# Mutating a nanobody against a DUF4476 domain-containing protein

The target was a DUF4476 domain-containing protein from Volvocaceae: MGAGASSAKRPPPEPTPAEIAALEQPFGREGGEMCFYCLPHDDEMKKRSPLVVMEVGPQGLRLMRPASDDCLYAYPWGQIHSWASADNRFSFRYFDDSKKAVVQSSLFLRDLEPLLTQIQTVIESILTDRKKLAIPAEKFAEVLQELQVAVSSGGSTPLDALQRHLTSEYYFWSAQGRQVLAAIPSAFDKIEVAVLLHGRLIDQNRFSHILETLESQADRDNVWHRITQLKKLSSKMAPSARH

The starting nanobody, numbered sequentially along its chain, was: EVQLVESGGGLVQPGGSLRLSCAASGRTFSILGMAWFRQAPGQEREFVAGITVILGRTLYADSVRGRFTNSRDNSKNTLYLQMNSLRAEDTAVYYCAARSSMGFGFDFDEEEMDYWGQGTLVTVSS

A model of the two together, with the target as the first chain:
């Protein structure tokens, strides 16, 4: 089947092999980040800078202007749904709040293996740290019991019953998050709890499995919108009571 | 565009060993994870073992941990499953699977696998 000449936009031209081969070598930073010179594929990104430095570290992917502290785009790990690679292309999917959709961005770089190694290394370090703080099974059973009492008695809301556990030092598995949301009858309350759960997951990339408990796509999009807005508003001076 | 071909199945006594192989061909440079699944007669297909391509992180189903070893030979694009201390309940058709995308957590859910082999039968009987 031929590429769409109908209403589909023609994909931007790919960089030449010579342009890719001319990219500088990756370099490291003291914070454990690794930086990769990349050629953006997307027209919007190319307009801001035809060459970017992709910084890969504990905070996610950051696209920096070369030889500058200017961060053009930032993608925390929690907002990245998946990534894939082929040849010299690295692609990743994330929720774009302005388009209200999961979109894909692509960049070309000289060598994919060092990038993929850094991504896996960083994520494994994060997972190791979060697993050390996994809620014990008996403590999670108490959380579910408190939730069930709140739902059945009406003495407090599901959010009130859960809030101290969701802002505590504990992390949760996505399967546990599904159990929590499944026990909540109100879609409004599910949305509130899902937003708080997002930053407390060990297997955060499986957050979409938690959102499957919501019946409508509009509710799922609302959750992503609110998560995105929280990240925009956060700073070192802002209250950190909610993520 | 990726083809997976399993081999090495057969009949073995309880307590015995087998080594399964899965040869990958085609656009294998895009594969980020590979896994073995199995399906016993009348059962749902279940995860057995998975491996990430870059750093070789392995995951195992509880039922096979300590008995099965998953490994990959990058130079031959071949995934291996060494199965030791085999039991009657290990009888199944074993499938090789691969995925071209990964996310946080490096999980090997059946729904995330993009490519599948045709399977190789392992029978453990006495």

All structures and outcomes here came from computed predictions, not from measurements.

## M102K and G105R

This variant's affinity was estimated to be far below that of the starting design, the first incumbent. Binder Met102 had rested against target Trp83, their backbones hydrogen-bonded, while binder Gly105 grazed target Ile123, Leu127 and Asn205. No reliable complex emerged afterward. Positive charges probably suited this largely nonpolar patch poorly, though neither mutation was tested alone.

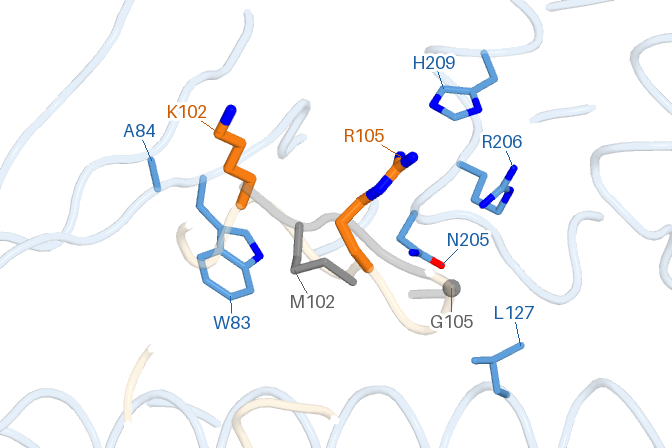
M102K and G105R near target Trp83, Leu127 and Asn205, with old side chains gray, new ones orange and target residues blue. In every panel, a dashed line is a polar contact in that particular model; the description keeps to bonds found in a majority of the models.

## F104I

F104I was predicted to make a much weaker binder than the incumbent. The binder's Phe104 had nestled among target Trp77, Ile123, Ile126, Leu127, Arg130, Gln204 and Asn205. Isoleucine kept the hydrophobicity but left the docking uncertain, suggesting that this pocket needed the ring's size and shape.

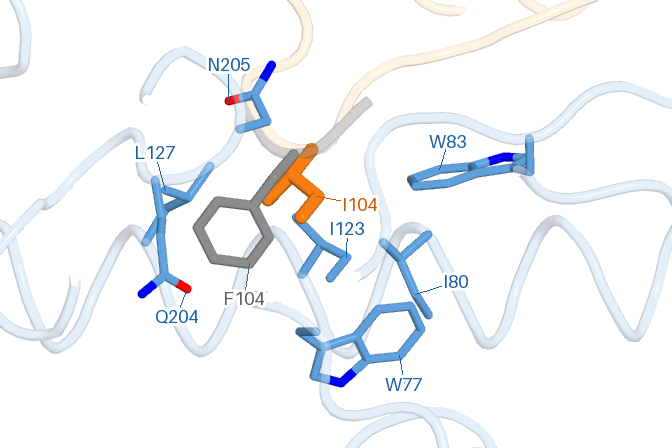
F104I among target Trp77, Ile123, Leu127 and Gln204.

## L55A and G105A

These mutations appeared highly detrimental to predicted binding. Binder Leu55 had met target Gln120 through packing and a backbone hydrogen bond, and the variant found no dependable placement. Shortening the leucine may have removed useful packing, or the binder's CDR3 loop may have needed the flexibility of Gly105.

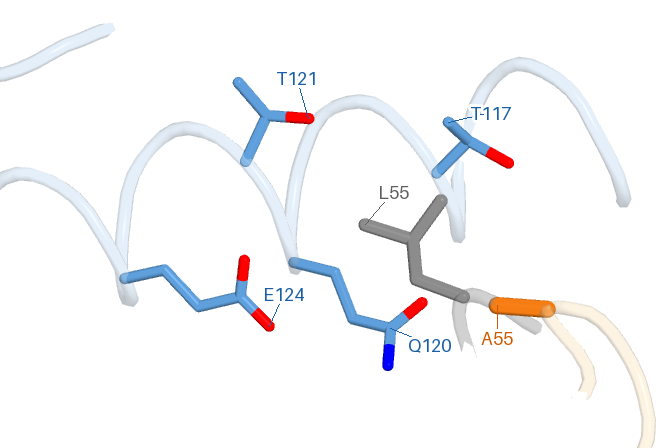
L55A beside target Thr117, Gln120, Thr121 and Glu124.

## L32A and F104Y

Estimated affinity fell far below the incumbent's. Binder Leu32 had lightly touched target Trp83, Ala84, Ser85 and Leu116, while binder Phe104 filled its pocket. Neither replacement could be placed with confidence. Burying tyrosine's hydroxyl may have been costly, but trimming the leucine could also have contributed.

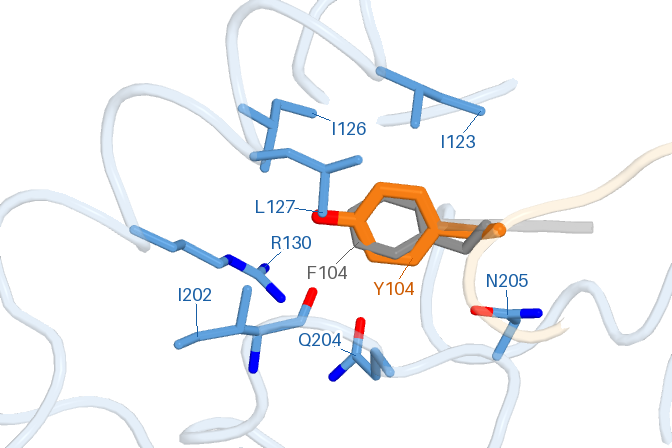
F104Y laid onto the earlier design's pose, near target Ile126, Leu127 and Arg130.

## D107T

The D107T variant was modelled as a far weaker binder. The binder's Asp107 had packed against target Arg206 and formed a salt bridge with it. Neutral threonine could not supply that charge pairing, which may explain why no convincing complex formed in this sequence background.

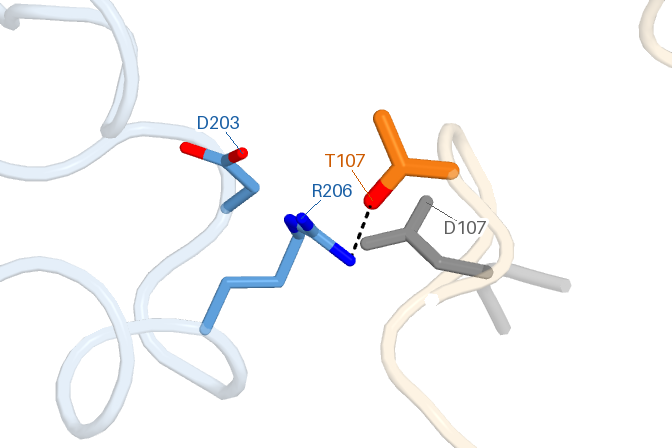
D107T beside target Asp203 and Arg206.

## T52S and G105R

In the prediction, this pair looked severely harmful to binding. Binder Thr52 had hydrogen-bonded to target Gln120, and the variant's position on the target became uncertain. Serine retained a hydroxyl, whereas arginine added bulk and charge near target Leu127. Every variant replacing binder Gly105 fared badly, though always with a second mutation present.

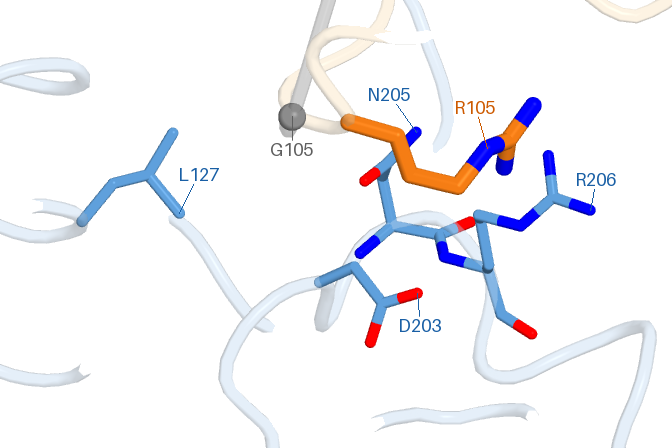
G105R overlaid on the earlier design's pose, near target Leu127, Asn205 and Arg206.

## D109N

The D109N variant's computed affinity was much lower than the incumbent's. Binder Asp109 had formed a salt bridge with target Arg206, whereas Asn109 kept no consistent contact. Because the two side chains are nearly the same size, the negative charge was probably what mattered.

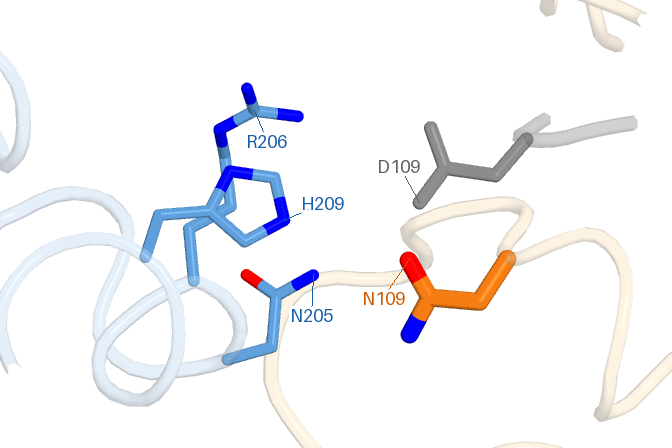
D109N near target Asn205, Arg206 and His209.

## S100R

S100R was predicted to yield a stronger binder, which became the incumbent. Like the serine before it, binder Arg100 only brushed target Trp83, Ala84 and Ser85. A backbone hydrogen bond to target Asn205 shifted from binder Phe104 to Gly105, and the one from binder Leu55 to target Gln120 disappeared. These contacts did not clearly explain the gain.

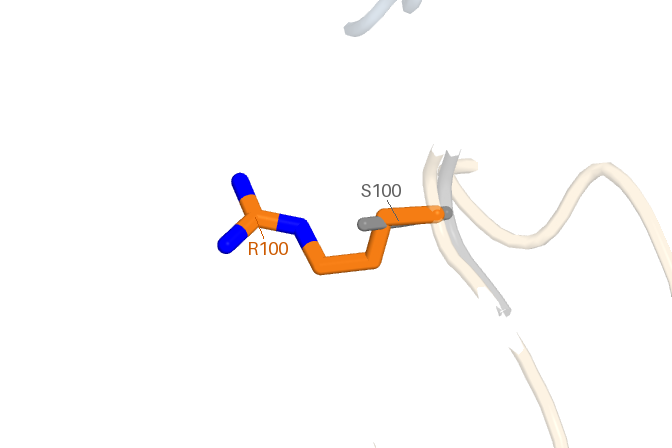
S100R, with no target residue close enough to be drawn.

## M102F and F104I

Added to S100R, these mutations appeared very damaging to modelled binding. Binder Met102 had lain against target Trp83, with binder Phe104 in the neighboring pocket, and the variant had no trustworthy docking. F104I had already been harmful alone, so little could be concluded about M102F.

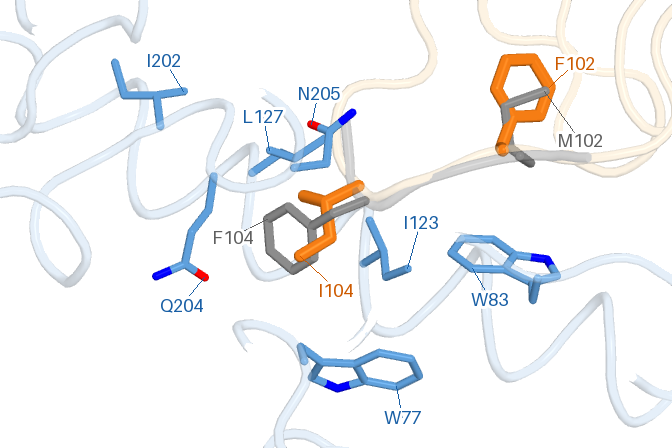
M102F and F104I near target Trp77, Trp83, Ile123 and Leu127.

## L55I and R57E

Affinity was estimated to be far lower than the incumbent's. Binder Leu55 had leaned on target Gln120, and binder Arg57 had formed a salt bridge with target Glu124. No clear binding arrangement remained. Glutamate plausibly turned that attraction into repulsion, although isoleucine's different branching may also have hurt.

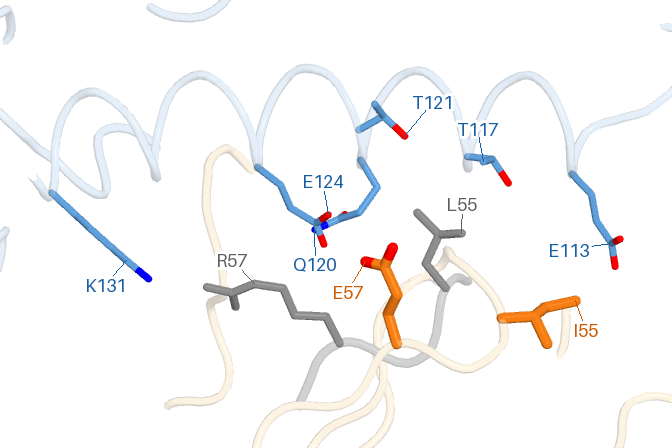
L55I and R57E near target Gln120, Glu124 and Lys131.

## L55Y

As a variant of the incumbent, L55Y was expected to bind much more weakly. Binder Leu55 had sat against target Gln120, and with tyrosine the complex could not be reliably modelled. The larger, rigid ring probably fitted poorly against this target helix.

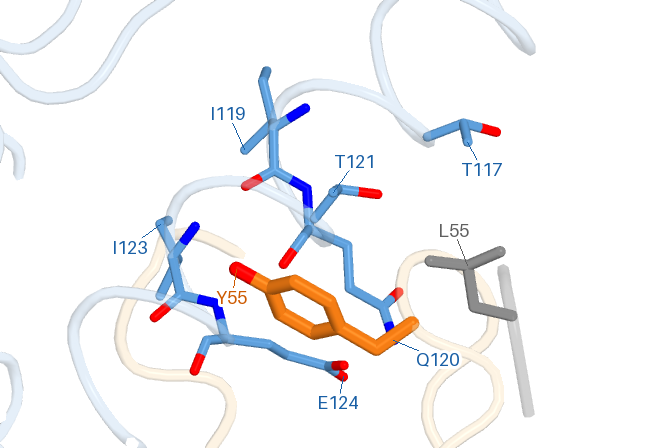
L55Y laid onto the earlier design's pose, beside target Thr117, Gln120 and Glu124.

## L32Y and S101T

This pair appeared strongly detrimental to predicted binding. Binder Leu32 and Ser101 had only skimmed the target strand around Trp83 and Ala84, yet the variant lacked a credible placement. Both mutations added bulk, so crowding was a possible cause.

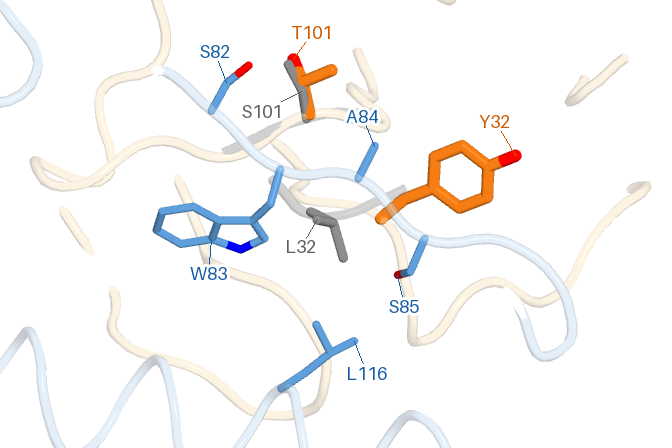
L32Y and S101T near target Ser82, Trp83, Ala84 and Leu116.

## I54P and G103S

This variant's estimated affinity exceeded the incumbent's, and both mutations were carried forward alongside S100R. Binder Ile54 had contacted target Leu116 and Thr117, with a backbone hydrogen bond to Gln120; Pro54 instead settled against target Glu113 and Leu116. Binder Ser103 hydrogen-bonded to target Asn205, which glycine had only grazed, and binder Leu32 gained packing against target Trp83. Proline may have stiffened CDR2 while serine secured CDR3, but their contributions were not separated.

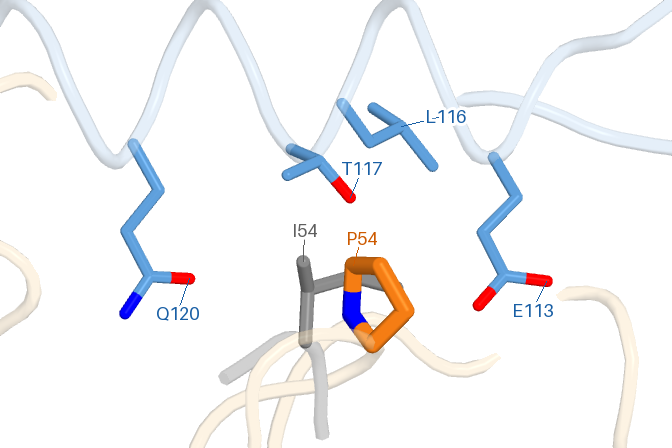
I54P beside target Glu113, Leu116, Thr117 and Gln120.

## L32Y and P54W

The variant was modelled as a far weaker binder than the new incumbent. Binder Leu32 and Pro54 had both pressed against target Leu116, and their replacements gave no well-defined complex. Two large aromatic side chains may have overfilled that shared space.

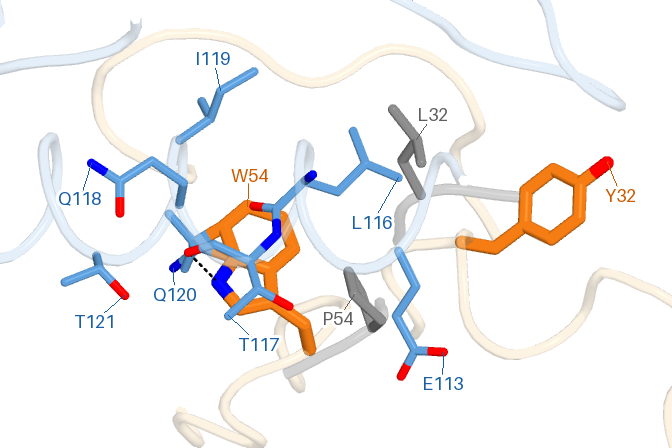
L32Y and P54W near target Glu113, Leu116 and Gln120.

## F29S and D107T

Together, these mutations appeared beneficial to predicted binding, and both joined the incumbent. Binder Phe29 had rested on target Ala86 and Asp87, whereas Ser29 scarcely reached target Ser85 and Asp87. Binder Thr107 lost aspartate's salt bridge to target Arg206 but kept the packing there and a hydrogen bond to target Asn205. Elsewhere, binder Arg57 gained packing against target Gln120, and binder Glu111 hydrogen-bonded to target His209.

D107T alone had fared very badly in the starting design. Its effect therefore seemed to depend on F29S, the mutations retained in between, or both.

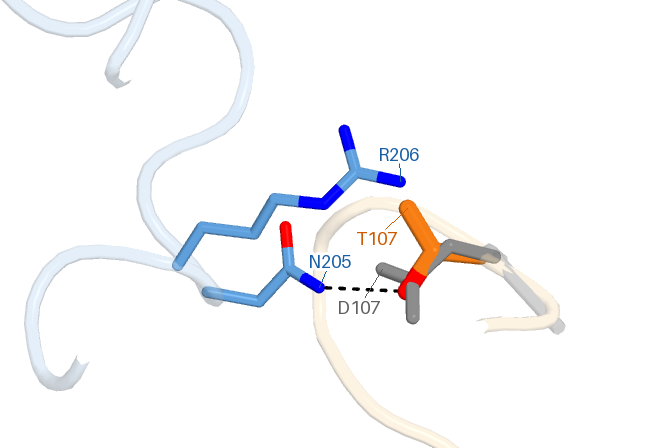
D107T beside target Asn205 and Arg206.

## F104L

The F104L variant's affinity was estimated to be lower than the incumbent's. Binder Leu104 still reached target Trp77 and Gln204 but lost phenylalanine's contacts with target Ile123, Ile126, Leu127 and Arg130. Binder Phe106 also lost its packing against target Trp83. New contacts with target Gln120 and Glu124 apparently could not compensate for an underfilled pocket.

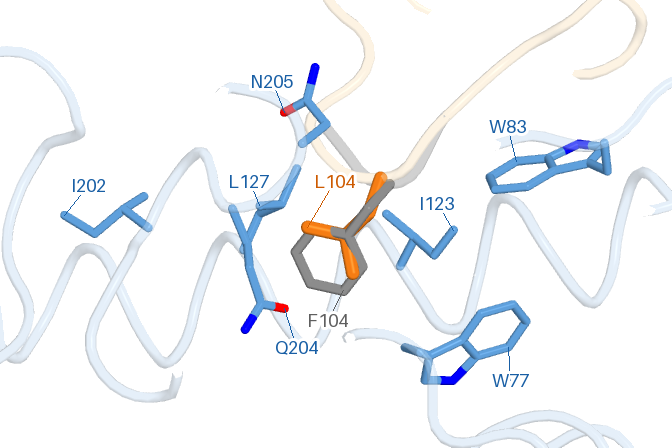
F104L among target Trp77, Ile123, Leu127 and Gln204.

## The final design

The best design combined F29S, I54P, S100R, G103S and D107T. Its interface was confidently modelled, and it was predicted to bind far better than the start.

Its sequence was: EVQLVESGGGLVQPGGSLRLSCAASGRTSSILGMAWFRQAPGQEREFVAGITVPLGRTLYADSVRGRFTNSRDNSKNTLYLQMNSLRAEDTAVYYCAARRSMSFGFTFDEEEMDYWGQGTLVTVSS

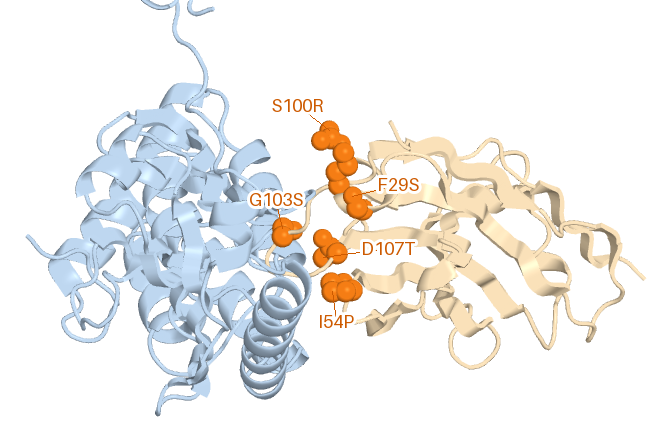
The final complex, with the target pale blue, the binder pale orange and side chains that differ from the start as orange spheres.

## What this target wants from a binder

The predictions favored a hydrophobic core supplied by CDR3. Binder Phe104 filled the pocket around target Trp77, Ile123 and Leu127, where neither isoleucine nor leucine matched it. Binder Met102 and Phe106 covered target Trp83. Beside this core, moderately sized nonpolar residues fitted best: binder Leu32 and Pro54 against target Leu116, and binder Leu55 against target Gln120.

Around the edge, the favored design paired binder Asp109 with target Arg206 and binder Arg57 with target Glu124. Small hydroxyl-bearing residues added hydrogen bonds, from binder Thr52 to target Gln120 and from binder Ser103 and Thr107 to target Asn205.

On the binder, the predictions argued against shrinking Phe104, neutralizing Asp109 or placing tyrosine at position 55. Less directly, paired mutations cautioned against replacing Gly105, adding charge at 102, reversing it at 57, or putting bulky aromatics at 32 and 54.